Binder design against CcmA

The target is CcmA, an integral membrane protein involved in cell shape determination, from unclassified Nitrosomonadales.

Target sequence, possibly a single domain: MAFKRRKKFQLDTLIDEDMIIRGNTTLSGGIRVDGKIYGNLTVLGGEDGTLVMGENGIIKGNVIVHTAIIGGKITGNIKCLDYLEVHPNAVIKGDIVYNLIELHAGAKIDSKIRVFTKAEINKEIKISKIK

Starting binder, a 77-residue minibinder: NLSDDEPPIIVVLPIGEKVFRVIIPASIPDETAQLIVKELLDIAENKELSDEEAEAKVRAVAEKYGLLLIESLKGEQ

This is the structural model for those sequences.
């Protein structure tokens, strides 16, 4: 059961269903996306940067986060440093680089899926920690 | 057995009253892991299978590749 220790997500930002963001977005903390983002999304805050996508959420661009729960549609590459959970109605097109991934049946994945190389994960951890 | 240095792919398959978790360890090459994921997701998407047939196919995939298979009941507290 080591993989099922789910913590509450602290969501600081909400992109509501009617919102459309064009351009690159960089945040810390947690974000819920129920609207549309056309551009890259980076959510790296300390070690807890979290993306939660609702079923109607759309992201067209590359995503870099620590933890992601994906219920919507992503077109672009995903780098998820800690934990990626893909829900049944999710649609992902683009490459997925993961550390730990849970794939729920029903998800549509037109993607190459690979684990971070040791060099890649070390580089991303170093960038997210200013030390 | 899993280790902190070899993170897995976990495929979650609700079938009937059960939830199956298939653990694909990182020791399996990426190309083979993607094939296993596709096989498992295709079983879940096949509307022509009964729950019993789908369960049998999931178990067969796990056996074929020597994978850990965990099953639980839906709604388990």

All structures and binding outcomes here are computed predictions, and none has been measured.

Round 1. Q: What does L41→F do in the binder's first helix? A: It is predicted to be very helpful. L41 only grazes target H104, A105 and A107, whereas F41 rests against all of them and L103. The broad ring probably fills space that leucine leaves open. Elsewhere, binder Q34 and E45 gain hydrogen bonds to the backbone of target I113 and G106, respectively. This variant becomes the parent sequence, the best design so far and the basis for further replacements.

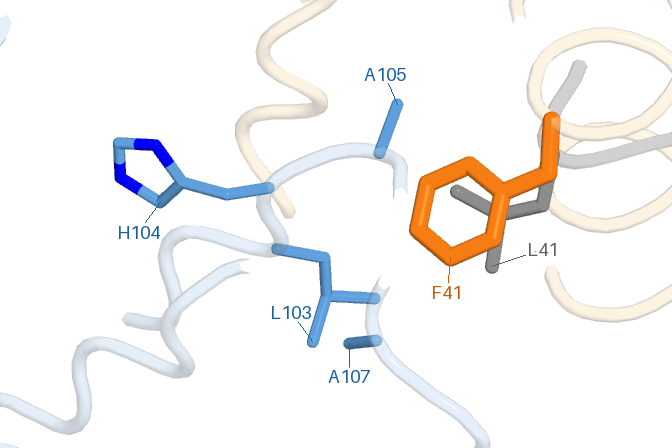
L41→F beside target L103, H104, A105 and A107, with the old side chain gray, the new one orange and target residues blue. Dashes in these pictures mark polar contacts in a single prediction; the discussion ignores those that don't recur across predictions.

Round 2. Q: How does E45→Y, a turn further along that helix, fare? A: The replacement is predicted to be very harmful. Binder E45 hydrogen-bonds to the backbone of target G106, but with tyrosine the model cannot place the binder reliably. A bulky, neutral ring may suit this loop less well than an acid, since target K108, a salt-bridge partner of E45 in the starting design, lies nearby. E45 stays.

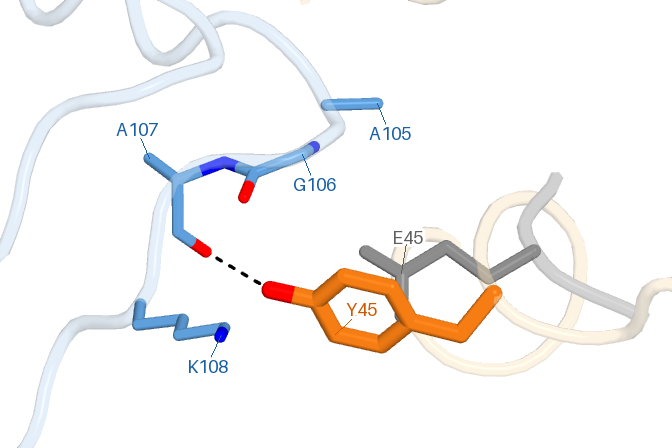
E45→Y near target A105, G106, A107 and K108.

Round 3. Q: What comes of I10→F in the binder's first strand? A: It is predicted to be harmful. Both residues form backbone hydrogen bonds with target I101 and L103 and touch E102. The ring trades contact with target F3 for L100, and binder P7 picks up target V115. These shifts do not clearly explain the result, though β-branched isoleucine is generally well suited to a strand. The parent sequence keeps I10.

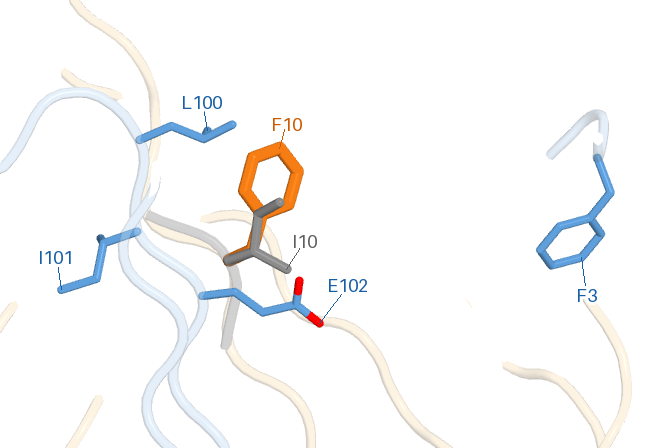
I10→F with target F3, L100, I101 and E102.

Round 4. Q: And Q34→H, in the first helix? A: This too is predicted to be harmful. Binder Q34 hydrogen-bonds to the backbone of target S111 and I113 and lies against K112 and I113. H34 merely brushes S111. Glutamine's flexible amide can donate and accept hydrogen bonds along an exposed backbone, a fit that the shorter, stiffer histidine apparently cannot copy. Q34 is retained.

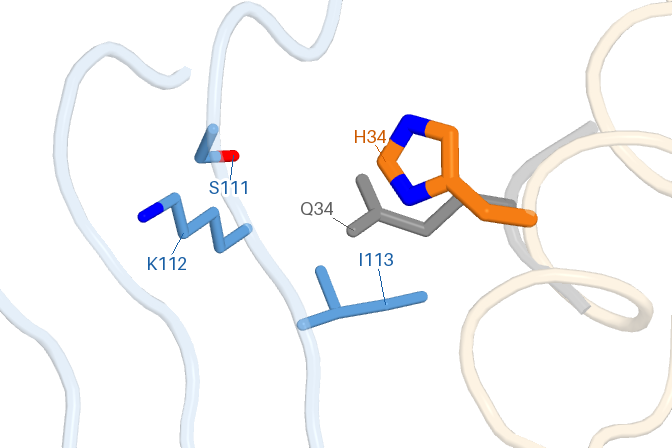
Q34→H alongside target S111, K112 and I113.

Round 5. Q: What happens with D30→H/E45→Q, both in the first helix? A: Together they are predicted to be very harmful. Binder D30 sits against target R114, while H30 has only glancing contact with Y98, I113, R114 and V115. Q45 loses the hydrogen bond to target G106. Both replacements remove a negative charge near a basic target residue, which may matter, but their effects cannot be separated here. Neither is kept.

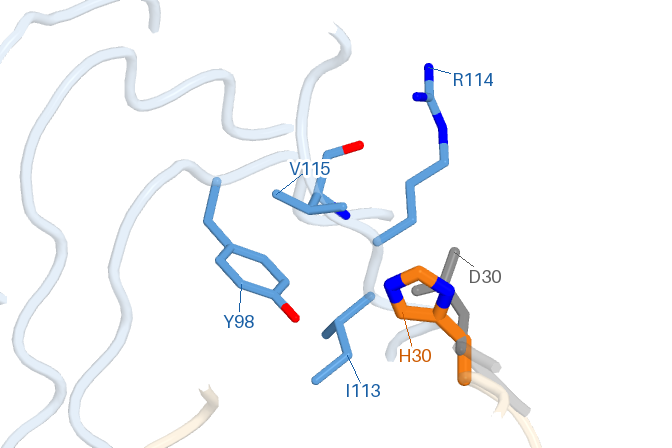
D30→H near target Y98, I113, R114 and V115.

Round 6. Q: What is the effect of A26→K/A33→G, in a binder loop and the first helix? A: The pair is predicted to be helpful. A26 has no lasting contact with the target, whereas the long lysine side chain reaches target V115. Position 33 stays off the interface as either alanine or glycine. The added contact is a plausible reason for the gain, but neither replacement is tested alone. Both enter the parent sequence.

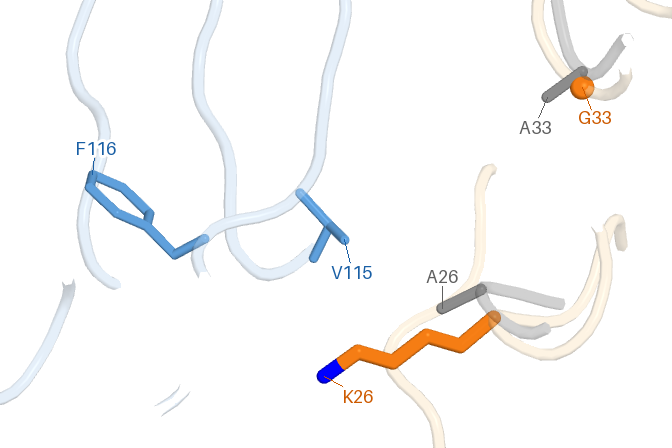
A26→K/A33→G with target V115 and F116.

Round 7. Q: How does V11→L work out in the first strand? A: Leucine is predicted to be harmful here. Binder V11 hardly reaches target L103. L11 does settle against it, but binder I9 loses its own contact with L103. The larger side chain may simply compete with a neighbor, while giving up valine's preference for strands. V11 remains.

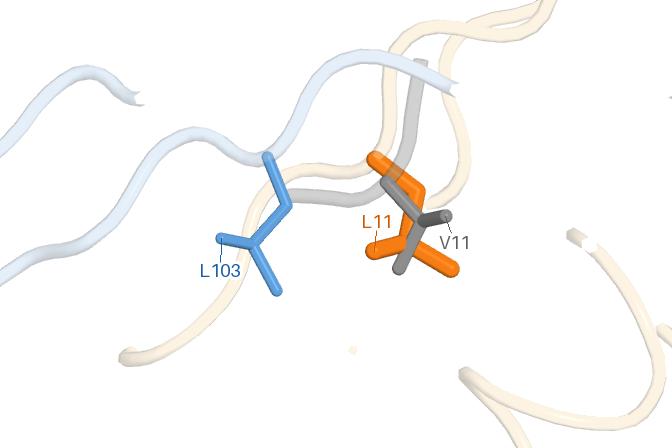
V11→L next to target L103.

Round 8. Q: What does F41→R do in the first helix? A: It is predicted to be very harmful. Binder F41 covers target L103, H104 and A105, and the arginine variant yields no dependable bound arrangement. A charged group is probably costly to bury on this largely nonpolar patch, where both leucine and phenylalanine can sit. The parent sequence keeps F41.

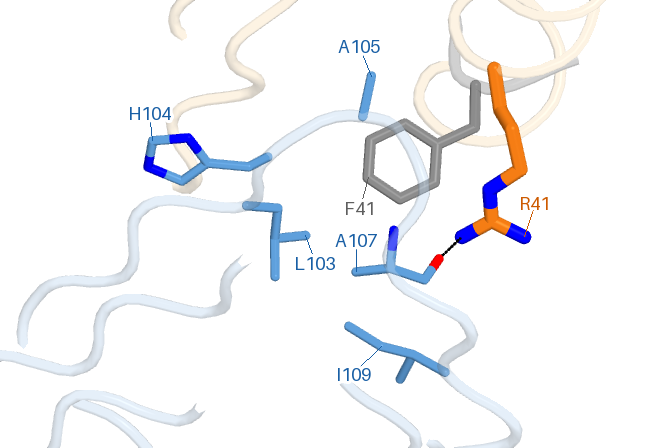
F41→R near target L103, H104, A105, A107 and I109.

Round 9. Q: What about V12→L in the first strand? A: The change is predicted to be harmful. L12 preserves the backbone hydrogen bonds to target L103 and A105 and the contact with H104, but loses valine's contact with E102. Binder I9 also comes away from target L103. The compact, β-branched valine seems to seat the strand better, and it stays.

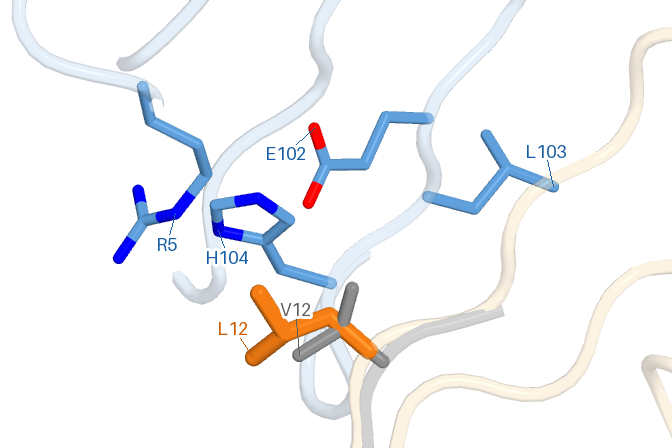
V12→L with target R5, E102, L103 and H104.

Round 10. Q: How does the same strand respond to V11→E? A: Glutamate is predicted to be very harmful. Although binder V11 has only faint contact with target L103, the model finds no trustworthy complex with E11. A charge beside that leucine may be poorly solvated, or may disturb the binder's own fold. V11 is kept.

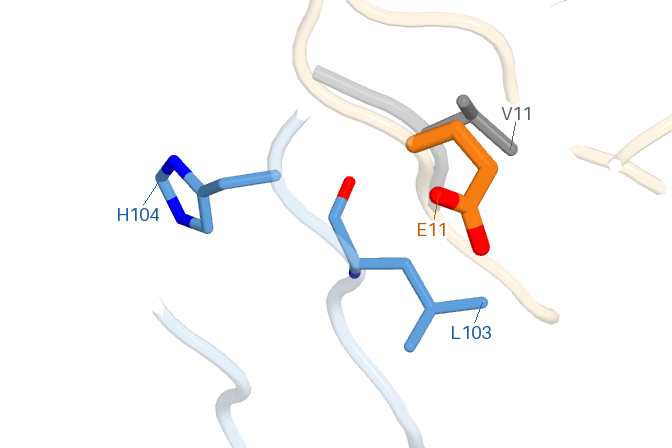
V11→E near target L103 and H104, with the variant laid onto the earlier design's pose.

Round 11. Q: What follows from I10→M, also in the first strand? A: It is predicted to be harmful. Methionine maintains the backbone hydrogen bonds to target I101 and L103 and the contact with E102, but touches F3 in place of L100. Binder I9 loses target L103. Like phenylalanine, methionine lacks a β-branch, which may leave the strand less firmly shaped. I10 stays.

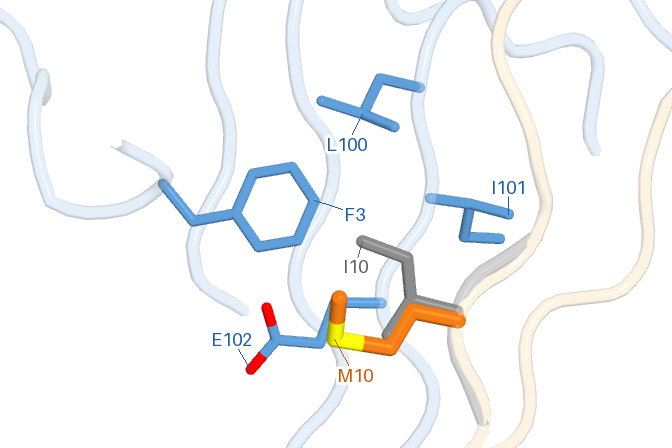
I10→M with target F3, L100, I101 and E102.

Round 12. Q: What does P7→Y/I9→Y do to the first strand and the loop before it? A: The combination is predicted to be very harmful. Binder P7 lies against target N99 and L100, while Y7 only skims L100. Y9 keeps isoleucine's partners, target Y98, I101 and L103. However, binder P8 shifts from target L100 to Y98, and binder Q34 and V37 lose their contacts with target K112 and L103, respectively. The added bulk may wedge the helix away from the target. Both replacements are dropped.

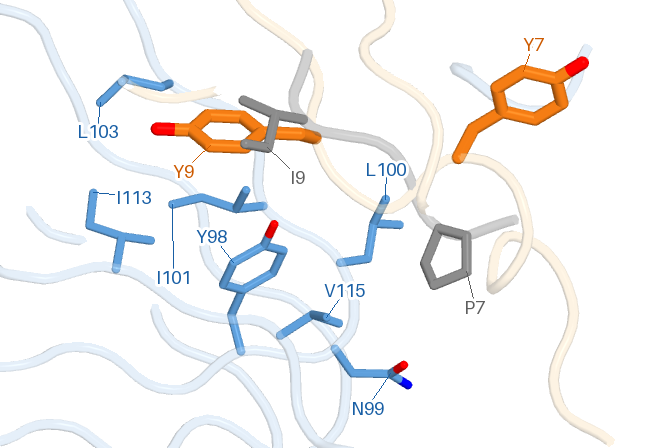
P7→Y/I9→Y among target Y98, N99, L100, I101, L103, I113 and V115.

Round 13. Q: And P7→Y/P8→Y, in the same stretch? A: This pair is predicted to be harmless, with no clear gain. Y7 keeps target N99 and exchanges L100 for V115, which binder K26 no longer touches. Y8 stays against target L100 and adds backbone hydrogen bonds with N99 and I101. Gains and losses may cancel. The tolerance of Y7 here hints that Y9 is the larger problem in round 12, though it is never tested alone. The parent sequence is unchanged.

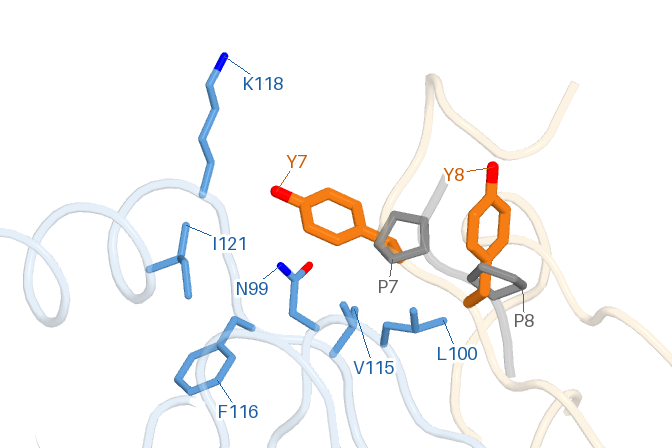
P7→Y/P8→Y near target N99, L100, V115, F116, K118 and I121.

Round 14. Q: What does P8→A do at the start of the first strand? A: Alanine is predicted to be very helpful. It gives up proline's contact with target L100 but forms a backbone hydrogen bond with I101. Binder K26 gains a hydrogen bond to target N99, as binder P7 loses contact with that residue. Proline has no backbone NH to donate, so alanine probably extends the strand pairing, and does so without tyrosine's bulk. A8 joins the parent sequence.

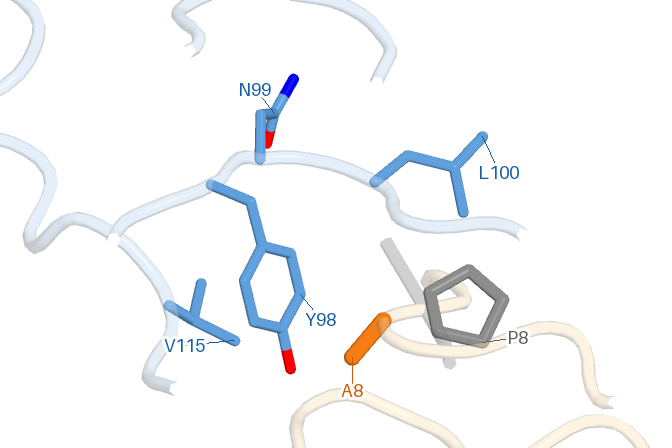
P8→A beside target Y98, N99, L100 and V115.

Round 15. Q: How does E45→D fare in the first helix? A: It is predicted to be harmless, leaving the design about level. The shorter D45 loses the hydrogen bond to target G106 and has no persistent target contact, while binder L2 picks up target K118. That hydrogen bond therefore looks dispensable, and the negative charge, which tyrosine and glutamine both lack, may matter more. E45 is retained.

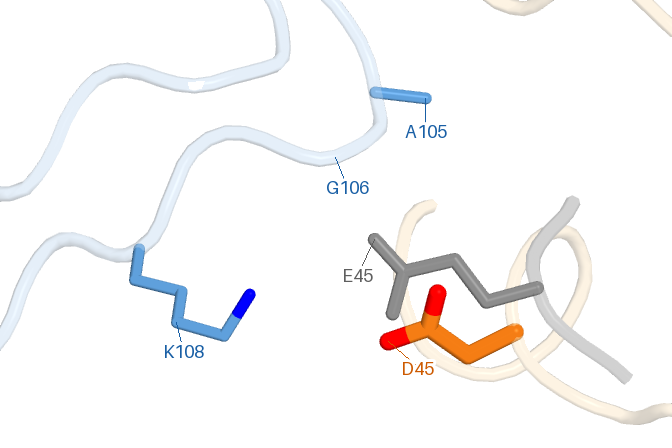
E45→D near target A105, G106 and K108.

Round 16. Q: What is the result of I9→Q in the first strand? A: Glutamine is predicted to be harmful. Binder I9 nestles among target Y98, I101 and L103. Q9 still touches Y98 and I101, and adds a hydrogen bond to Y98, but loses L103. The new bond apparently does not repay the cost of putting a polar amide in a hydrophobic cluster. I9 stays.

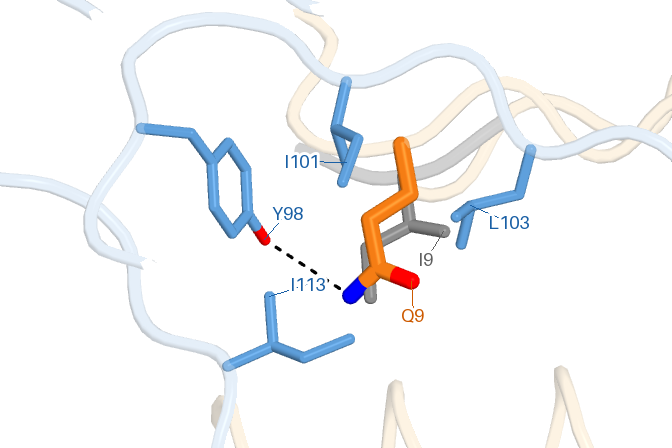
I9→Q among target Y98, I101, L103 and I113.

Round 17. Q: What happens with A8→W in that strand? A: Tryptophan is predicted to be very harmful. It keeps the backbone hydrogen bond with target I101 and adds contact with Y98 and V115. Meanwhile, binder I9 loses target L103 and binder K26 loses target V115. The large ring seems to displace neighbors that alanine leaves in place. The parent sequence keeps A8.

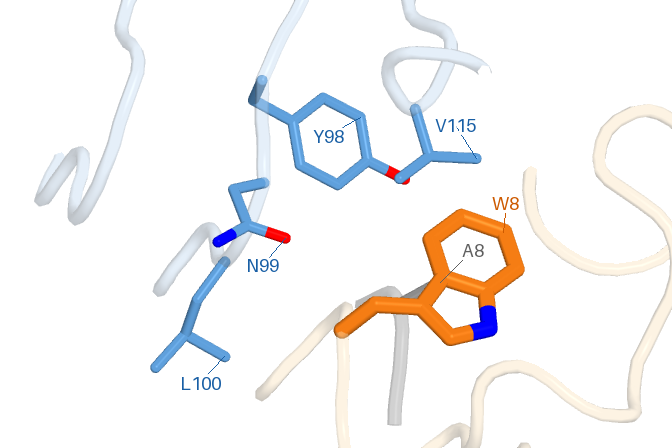
A8→W beside target Y98, N99, L100 and V115.

Round 18. Q: How does P7→I work out in the loop before the strand? A: It is predicted to be harmless, making little difference. Isoleucine keeps proline's contact with target L100 and also reaches target F3. This loop position appears permissive, and the extra contact brings no evident benefit. P7 remains.

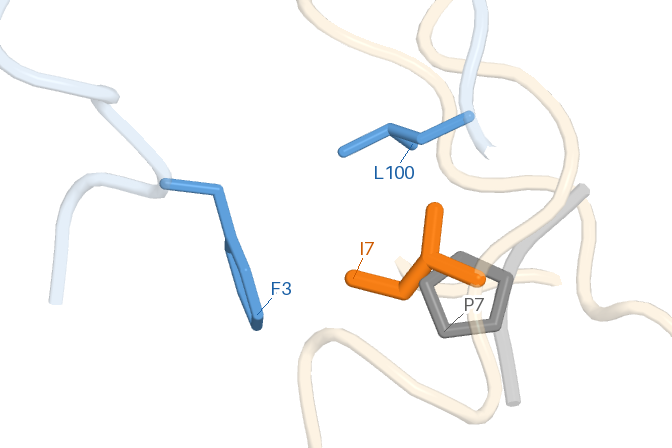
P7→I with target F3 and L100.

Round 19. Q: What does D30→N do in the first helix? A: The replacement is predicted to be harmless, with essentially no change. Like binder D30, N30 rests against target R114 and hydrogen-bonds to the backbone of V115. Size and hydrogen bonding thus seem more important here than negative charge. D30 is kept.

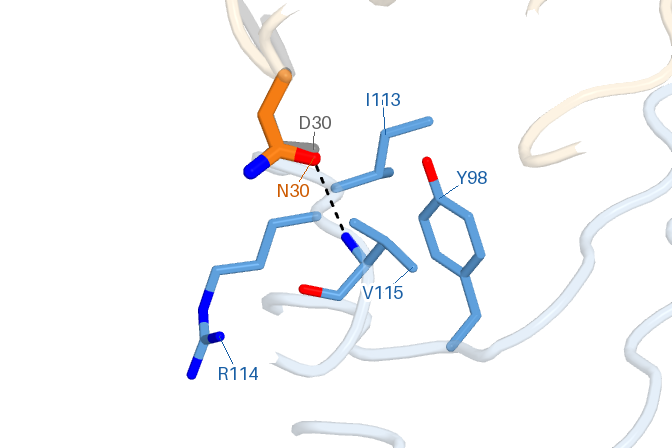
D30→N near target Y98, I113, R114 and V115.

The best design overall is the parent sequence from round 14, carrying P8→A/A26→K/A33→G/L41→F. It is predicted to be a large improvement on the start, and its interface is modelled with confidence.

Final binder: NLSDDEPAIIVVLPIGEKVFRVIIPKSIPDETGQLIVKELFDIAENKELSDEEAEAKVRAVAEKYGLLLIESLKGEQ

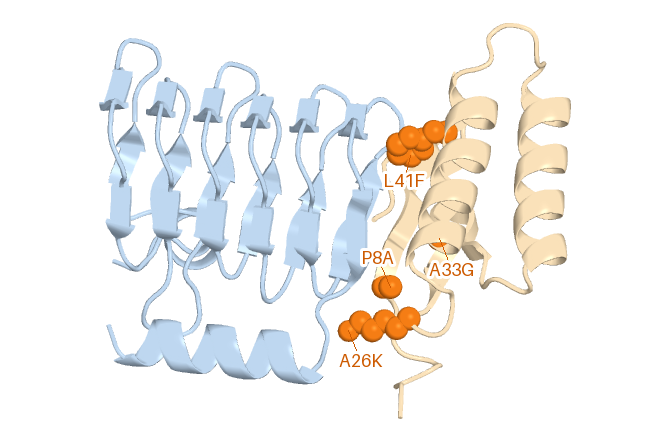
The whole final complex, with the target pale blue, the binder pale orange and side chains that differ from the start shown as orange spheres.

What does this target want from a binder? The predictions favor a strand that pairs its backbone with target I101, L103 and A105 through binder positions 8, 10 and 12. Position 8 does best with a small residue that has a free backbone NH, such as alanine. Positions 9 to 12 favor the β-branched hydrophobics isoleucine and valine, with binder I9 set against target Y98, I101 and L103.

On the helix, the predictions favor phenylalanine at 41 over target L103, H104 and A105, with binder V37 also meeting L103. They favor glutamine at 34 for the backbone of target S111 and I113, aspartate or asparagine at 30 by target R114 and V115, and either acid at 45. Binder K26 reaches target N99 and V115, although its benefit is seen only together with G33. Position 7 is tolerant.

The things to avoid, by these predictions, are proline or tryptophan at 8, glutamine and probably tyrosine at 9, larger side chains at 10 to 12, glutamate at 11, histidine at 34, arginine at 41 and tyrosine at 45. An added contact is not enough in itself, especially when it costs binder I9 its hold on target L103.